# Nanobody substitutions against General transcription factor II-I repeat domain-containing protein 1

The nanobody covered a surface of General transcription factor II-I repeat domain-containing protein 1 formed by two helices, the loop between them, and neighbouring strand and loop segments. Leucine, isoleucine and proline side chains made much of this surface hydrophobic, with charged and polar groups alongside them.

Target sequence (from Catarrhini): GSSGSSGLREQVKELFNEKYGEALGLNRPVLVPYKLIRDSPDAVEVTGLPDDIPFRNPNTYDIHRLEKILKAREHVRMVIINQSGPSSG

Starting nanobody: QVQLQESGGGLVQAGGSLRLSCAASGSIDSSSILGWYRQAPGKQRELVAHSPIAGLALYADSVKGRFTISRDNAKNTVYLQMNSLKPEDTAVYYCNAYVLEDDDYYEEYWGQGTQVTVSS

Backbone model:
């Protein structure tokens, strides 16, 4: 098979979908709603990305950023910011 | 296919409250994202609130502390409780759903809108 940015891009998309599904409390990947997040950038907090890489739709990353993200994949965490009310937990 | 129907709009005095409801006529699953947008005359439609899953809620800064979104998955219904209403909240309020299709893309659905008018 061919190597290149499309394979790496798909792997990063799958990583983010896995983390989003986990953030929803589900046992499966769920497609990240990038359009909605663009409209509400504080909706999702992503940590564990390399320091120079903002969270964005993987279609917008160059190949070097895709490679860096995959090398750091075990550190990537995603949390949906919940504004329903205060919690001590 | 999903159809969305809003209700609960109307005329209210500043400082008052309204509760909007939006019933979905098709199946929506737990991963569907439900929300409310609004559009005042001459302005662009703007996000008010969305709920990515039952129990989670996100708000525009202009409504935080005053509006509360909630959803009832058993009834396929999302609500917007609007308190401490101000004249600047006057707009047509639209229910919105992002429904995941074939794990491949979100299909977006909109209601017809319900008018909210806040008088001083």

Residues are numbered sequentially along each chain, without an antibody numbering scheme. All structures and binding effects described here were predicted by computation, and none was measured.

In the starting model, binder Ile33, His50 and Tyr98 gathered around target Leu36. The binder's CDR3 loop also lay against target Leu31 and Pro33, and its Glu108 formed a salt bridge with target Lys35. CDR2 reached target Leu24, Leu26 and Ala43 and ran along the stretch from Ile80 to Ser84. In each round, a script made substitutions in the parent sequence, meaning the best design up to that point.

## Round 1: Y98R

Binder Tyr98, in CDR3, rested against target Leu36 and was changed to arginine. Predicted affinity fell sharply, and the substitution was discarded.

The variant could not be placed reliably on the target, so its contacts were unknown. Arginine probably offered the leucine a poorer surface than the aromatic ring had, and it may have brought a positive charge too near target Lys35.

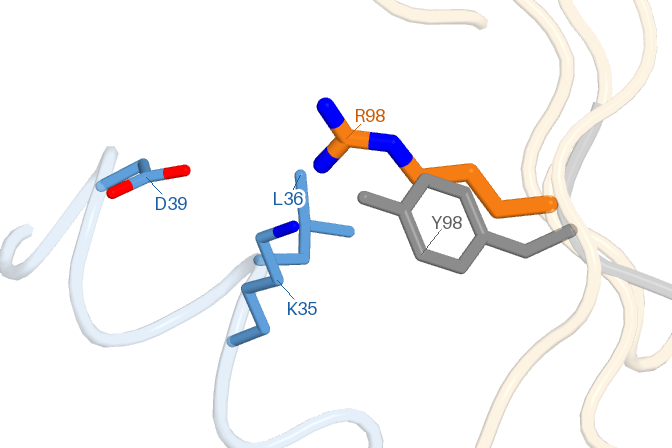
Y98R is shown near target Lys35, Leu36 and Asp39, with the old side chain in gray, the new one in orange and target residues in blue. In every panel, a dashed line is a polar contact in that particular model; the text follows the consensus of the predictions, so the two can differ.

## Round 2: A57H

Histidine replaced binder Ala57 in CDR2, which touched target Ser84 and used its backbone to hydrogen-bond with Asn82 and Gln83. Predicted affinity held about level, and the parent sequence was retained.

His57 kept the backbone bonds, although target Ser84 lost both this contact and its hydrogen bond to binder Gly55. A position that worked mainly through its backbone could apparently accept a larger side chain without benefiting from it.

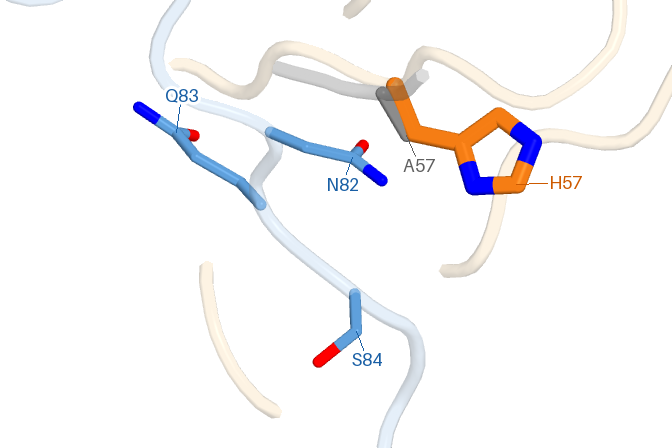
A57H is shown beside target Asn82, Gln83 and Ser84.

## Round 3: Y98S

Binder Tyr98, with its ring against target Leu36, was this time exchanged for serine. The result was a fall in predicted affinity, so tyrosine stayed.

No dependable model of the complex emerged. Serine is small and uncharged, which suggested that losing the ring's packing was costly in itself. The steeper fall with arginine may have reflected an added penalty for charge.

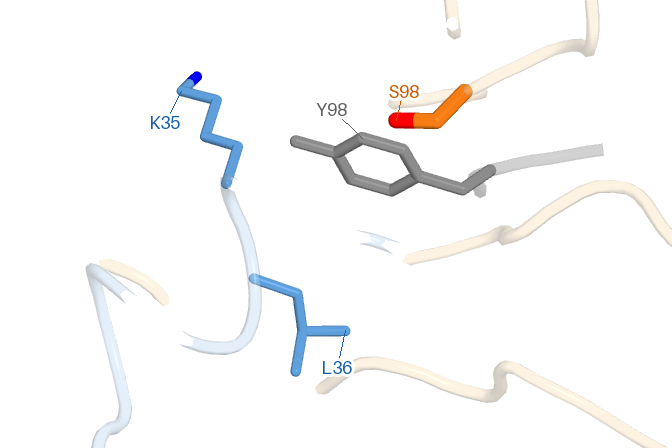
Y98S is shown with target Lys35 and Leu36.

## Round 4: Y59F

Binder Tyr59, in CDR2, lay against target Gln83 and hydrogen-bonded to it through the binder backbone. Removing its hydroxyl with Y59F left predicted affinity essentially unchanged, and the substitution was not carried forward.

Phe59 made both of the same interactions. The hydroxyl therefore seemed to contribute little here.

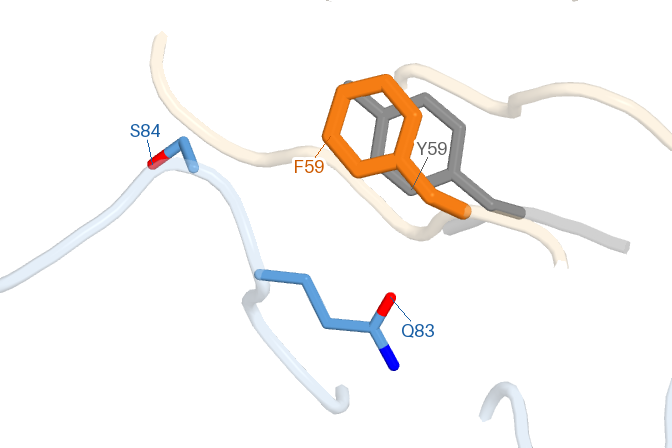
Y59F appears next to target Gln83 and Ser84.

## Round 5: Y106I

Isoleucine took the place of binder Tyr106 in CDR3, which covered target Leu31 and Pro33 and formed a hydrogen bond to the Leu31 backbone. Predicted affinity fell steeply, and the parent sequence stood.

The variant's position on the target was uncertain. Isoleucine is hydrophobic, but it has neither a flat ring to lay against proline nor a hydroxyl to offer the backbone, and either loss could have mattered.

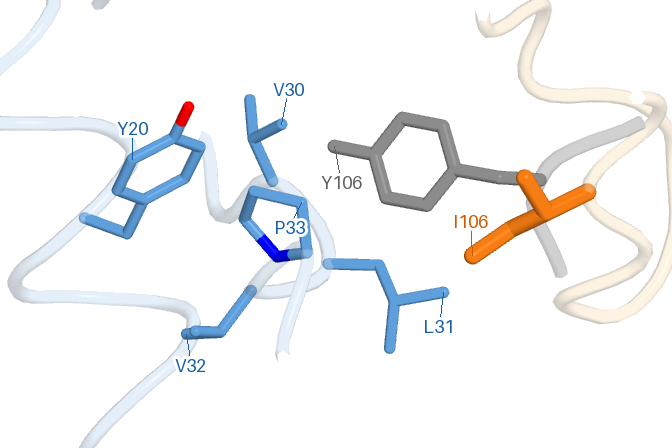
Y106I is overlaid on the parent's pose, near target Tyr20 and the loop from Val30 to Pro33.

## Round 6: L56D

Binder Leu56, in CDR2, was tucked against target Ile80 and Asn82. Changing it to aspartate produced a large fall in predicted affinity, and leucine was kept.

The prediction did not settle on a bound arrangement. A likely reason was that a carboxylate is costly to strip of water and gains little in return beside an isoleucine.

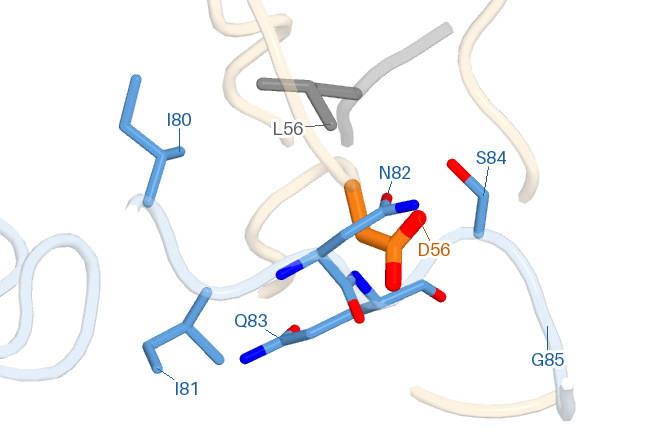
L56D is superimposed on the parent's pose, along target Ile80 to Gly85.

## Round 7: L58I

Binder Leu58, a CDR2 residue touching target Ala43 and Ile81, became its isomer isoleucine. Predicted affinity scarcely moved, leaving the parent sequence in place.

Ile58 still met Ala43 and touched target Ile80 instead of Ile81. One hydrophobic contact appeared to have been traded for another of similar value.

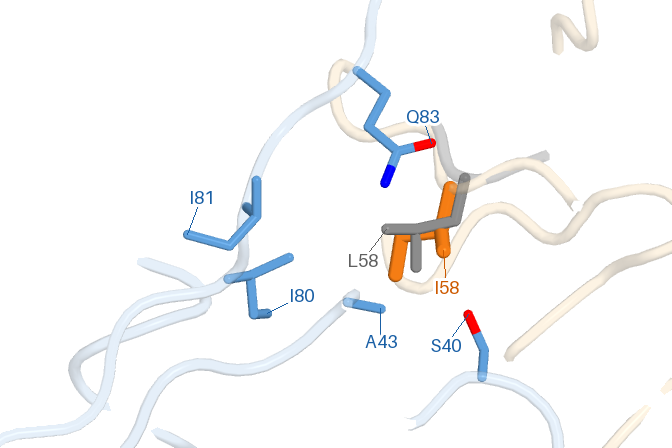
L58I is shown among target Ser40, Ala43, Ile80, Ile81 and Gln83.

## Round 8: L56Q

Glutamine was substituted for binder Leu56, the neighbour of target Ile80 and Asn82. Predicted affinity fell far below that of the parent sequence, and the variant was dropped.

There was no trustworthy structure from which to read new contacts. Because glutamine is neutral, charge alone could not account for the results at this position. Loss of leucine's nonpolar surface fitted both variants.

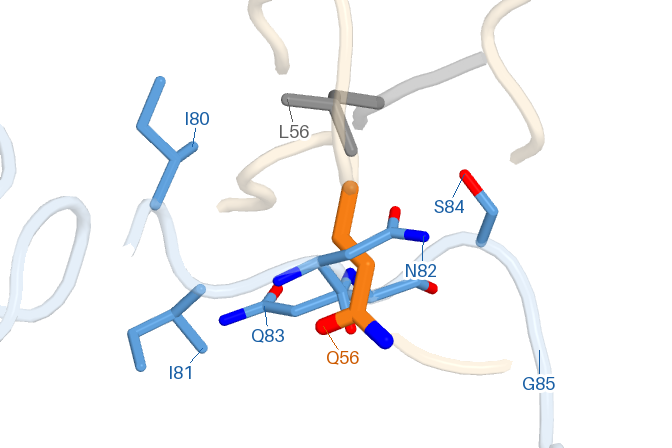
L56Q is laid onto the parent's pose beside target Ile80 to Gly85.

## Round 9: Y59T, D104G and Y106F

Three binder residues changed together. Tyr59, against target Gln83, became threonine; Asp104 in CDR3, which only grazed target Leu31, became glycine; and Tyr106, on target Leu31 and Pro33, became phenylalanine. Predicted affinity fell heavily, and none of the three was kept.

The complex could not be modelled with confidence. Phenylalanine lacked the hydroxyl for bonding to the Leu31 backbone, threonine removed a ring from beside Gln83, and glycine may have loosened CDR3. Their effects could not be separated.

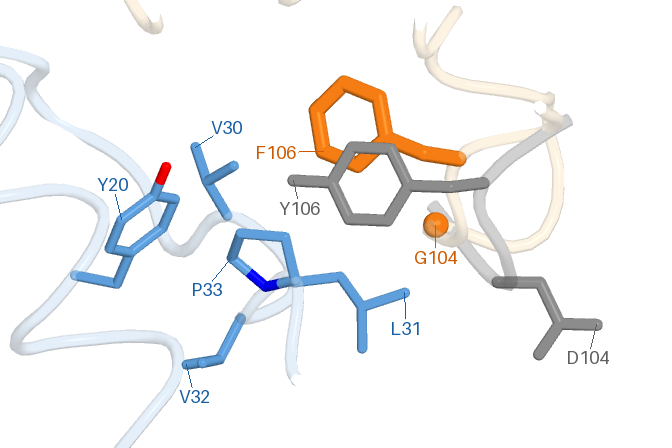
Y106F and D104G are overlaid on the parent's pose, with target Tyr20 and Val30 to Pro33.

## Round 10: Y106D

Aspartate replaced binder Tyr106, the ring that met target Leu31 and Pro33 and bonded to the Leu31 backbone. Predicted affinity fell, and tyrosine remained.

Again no clear binding mode was found. A short, charged side chain was unlikely to reproduce tyrosine's reach or packing. The contacts did not explain why the fall was smaller than with isoleucine.

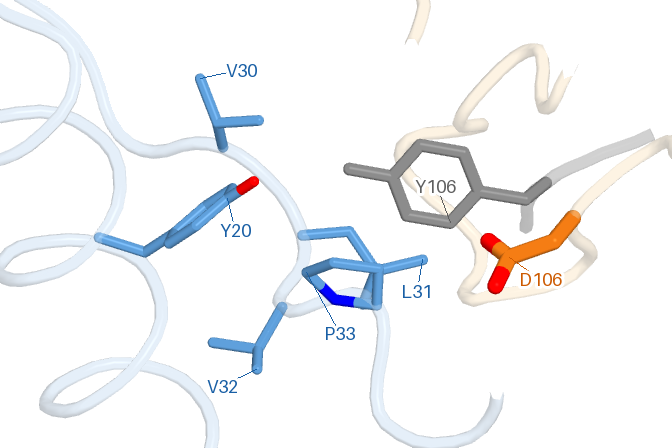
Y106D is placed on the parent's pose, facing target Tyr20 and Val30 to Pro33.

## Round 11: L56A

Binder Leu56 was shortened to alanine, removing most of the side chain that touched target Ile80 and Asn82. A steep fall in predicted affinity followed, and the parent sequence was unchanged.

The new contacts could not be assigned reliably. Alanine added no polar group, so the position probably needed leucine's hydrophobic bulk, which aspartate, glutamine and alanine all lacked.

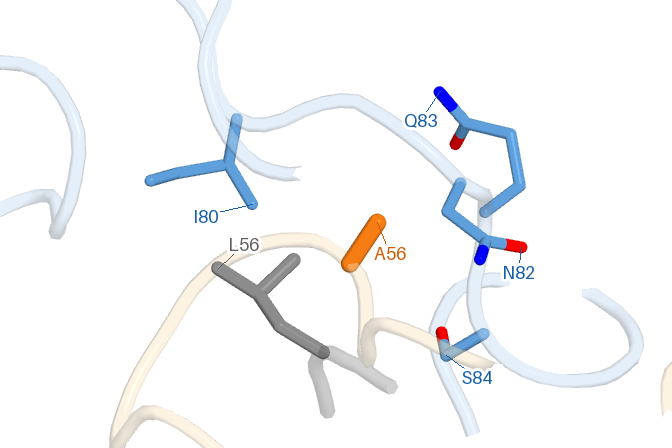
L56A is shown with target Ile80, Asn82, Gln83 and Ser84.

## Round 12: S31W, Y59L and D104F

Binder Ser31 in CDR1, which had no consistent target contact, became tryptophan. Alongside it, binder Tyr59, on target Gln83, became leucine, and binder Asp104, at the fringe of target Leu31, became phenylalanine. Predicted affinity fell sharply, and the set was rejected.

The variant had no convincing placement. Either new aromatic side chain might have crowded the interface, or the ring at position 59 might have been missed. Both combinations that removed this ring fared badly, but neither tested its removal alone.

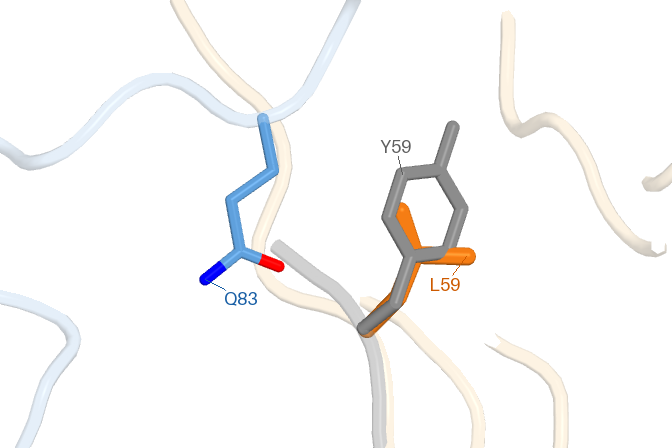
Y59L is superimposed on the parent's pose next to target Gln83.

## Round 13: S31D, L58N and D103G

Binder Ser31 became aspartate and binder Asp103, in CDR3, became glycine; neither had held a lasting contact with the target. Binder Leu58, against target Ala43 and Ile81, became asparagine. Predicted affinity rose, and this variant became the parent sequence.

Asp31 formed a salt bridge with target Arg28 and touched Val30. Asn58 stayed against Ala43 and hydrogen-bonded to the Ile81 backbone, while Gly103 found no regular partner. Elsewhere, binder Pro52 met target Leu24 and binder Lys64 met target Gln83, while binder Gly55 and Ala57 lost their contacts with target Ser84. The new polar pairings offered a plausible explanation, since each matched a complementary group on the target, but no single substitution could be credited.

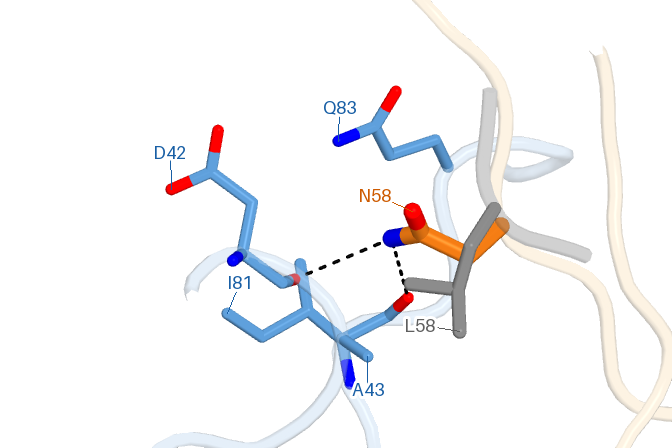
L58N is shown among target Asp42, Ala43, Ile81 and Gln83.

## Round 14: A57T

In the new parent sequence, binder Ala57 still made backbone hydrogen bonds with target Asn82 and Gln83. With threonine in its place, predicted affinity fell, so alanine was retained.

Thr57 only brushed target Asn82, Gln83 and Ser84, without those bonds, and binder Asp31 lost contact with target Val30. Since the larger histidine had been tolerated earlier, size was an unlikely cause. Threonine branches at its beta carbon, close to the backbone, and may have disturbed the local fit.

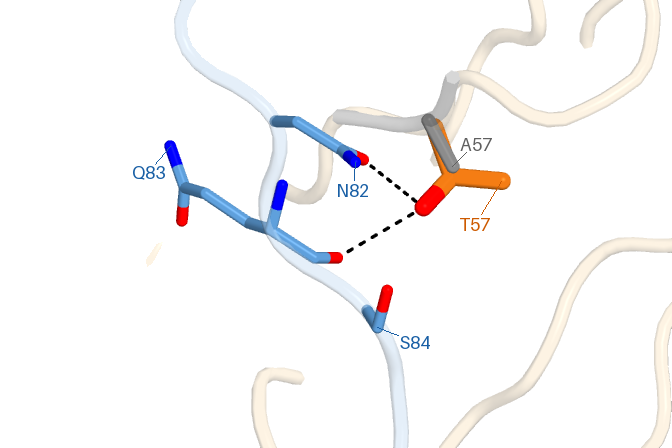
A57T appears alongside target Asn82, Gln83 and Ser84.

## Round 15: D104L

Leucine replaced binder Asp104, which made only glancing contact with target Leu31. There was no appreciable change in predicted affinity, and the substitution was not adopted.

Leu104 engaged Leu31 just as faintly, probably lying too far out for hydrophobicity to help. This hinted that losing Asp104 had not driven the falls in rounds 9 and 12, although glycine and phenylalanine could have had effects of their own.

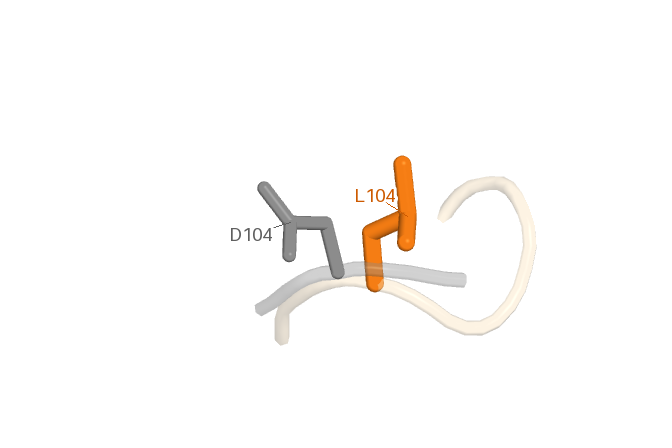
D104L is shown with no target residue near enough to be drawn.

## Round 16: D102G

Binder Asp102, a CDR3 residue without a stable target contact, was changed to glycine. Predicted affinity rose, and D102G joined the parent sequence.

Gly102 made no persistent contact either, so direct interactions did not explain the gain. Glycine may have let the loop turn more easily, or removing a charge may have eased repulsion within this acidic part of CDR3.

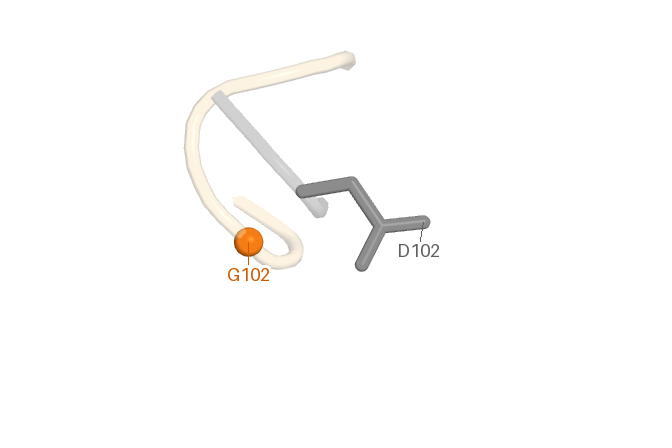
D102G is shown without target residues, as none lay close enough to draw.

## Round 17: A57T with Gly102 present

Threonine was tried again at binder Ala57, whose contact in this parent sequence was a backbone-to-backbone hydrogen bond with target Gln83. Predicted affinity fell, this time by a large margin, and alanine stayed.

Thr57 lost that bond and merely skimmed target Ile81 to Ser84, while binder Asp31 again parted from target Val30. The repeated loss in a different loop suggested that the branched side chain shifted how the whole nanobody sat.

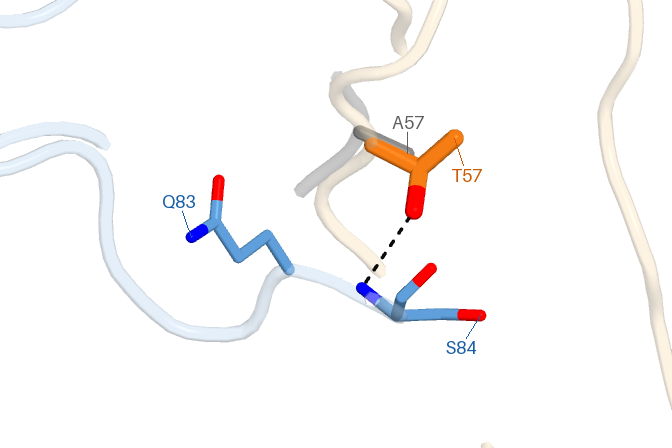
A57T is shown beside target Gln83 and Ser84.

## Round 18: P52F

Binder Pro52, in CDR2, touched target Leu24 and was replaced by phenylalanine. The substitution brought a rise in predicted affinity and was kept.

Phe52 retained Leu24 and also reached target Leu36, Val44 and Ile80. Its ring appeared to fill a hydrophobic hollow between the helices and strands that proline was too small to span. The backbone bond between binder Ala57 and target Gln83 disappeared, so that bond was evidently dispensable in this setting.

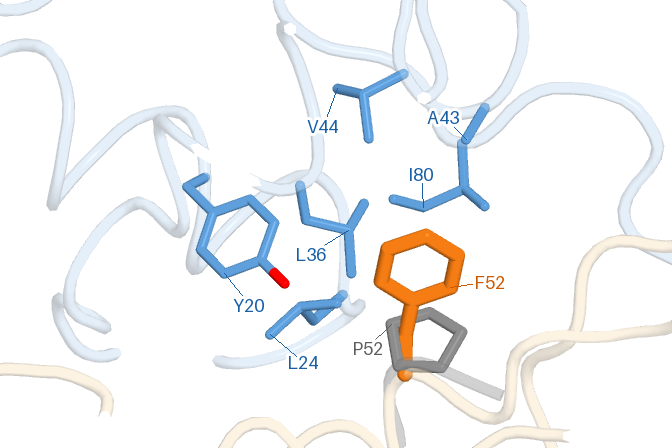
P52F is shown among target Tyr20, Leu24, Leu36, Ala43, Val44 and Ile80.

## The final design: S31D, P52F, L58N, D102G and D103G

The variant from round 18 was the best overall. Its predicted affinity was far above that of the starting nanobody, and its interface was modelled with confidence.

Final sequence: QVQLQESGGGLVQAGGSLRLSCAASGSIDSDSILGWYRQAPGKQRELVAHSFIAGLANYADSVKGRFTISRDNAKNTVYLQMNSLKPEDTAVYYCNAYVLEGGDYYEEYWGQGTQVTVSS

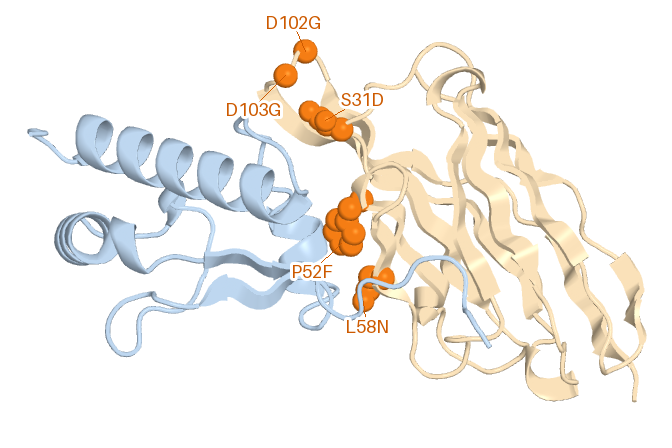
The final complex is shown with the target in pale blue, the binder in pale orange and the side chains that differ from the start as orange spheres.

## What the predictions favored on this target

The predictions favored a hydrophobic centre built from large side chains. Binder Phe52 spanned target Leu24, Leu36, Val44 and Ile80, with binder Ile53 also on Leu24 and binder Leu56 on Leu24, Ile80 and Gln83. Binder Ile33, His50 and Tyr98 surrounded target Leu36. Binder Tyr106 covered target Leu31 to Pro33 and bonded to the backbone there, with binder Leu100 also touching Leu31. Leucine at 56 and tyrosine at 98 and 106 outperformed every replacement tried, whereas the roles of binder positions 33, 50, 53 and 100 rested on modelled contacts alone.

Around that centre, the favored design gave its polar side chains specific partners: binder Asp31 with target Arg28, binder Glu108 with target Lys35, and binder Asn58 with the backbone of target Ile81. Asp31 and Asn58 arrived together with Gly103, and Glu108 was never varied, so their individual worth remained open. Away from direct contact, glycine was preferred to aspartate at binder position 102.

The predictions argued against small or polar residues at binder position 56, against giving up tyrosine at 98 or 106, and against threonine at 57. An aromatic ring at 59 was the cautious choice, with tyrosine and phenylalanine about equal. Added hydrophobic bulk brought no predicted gain at the peripheral position 104, and was favored at 52, where a cluster of nonpolar target side chains lay within reach.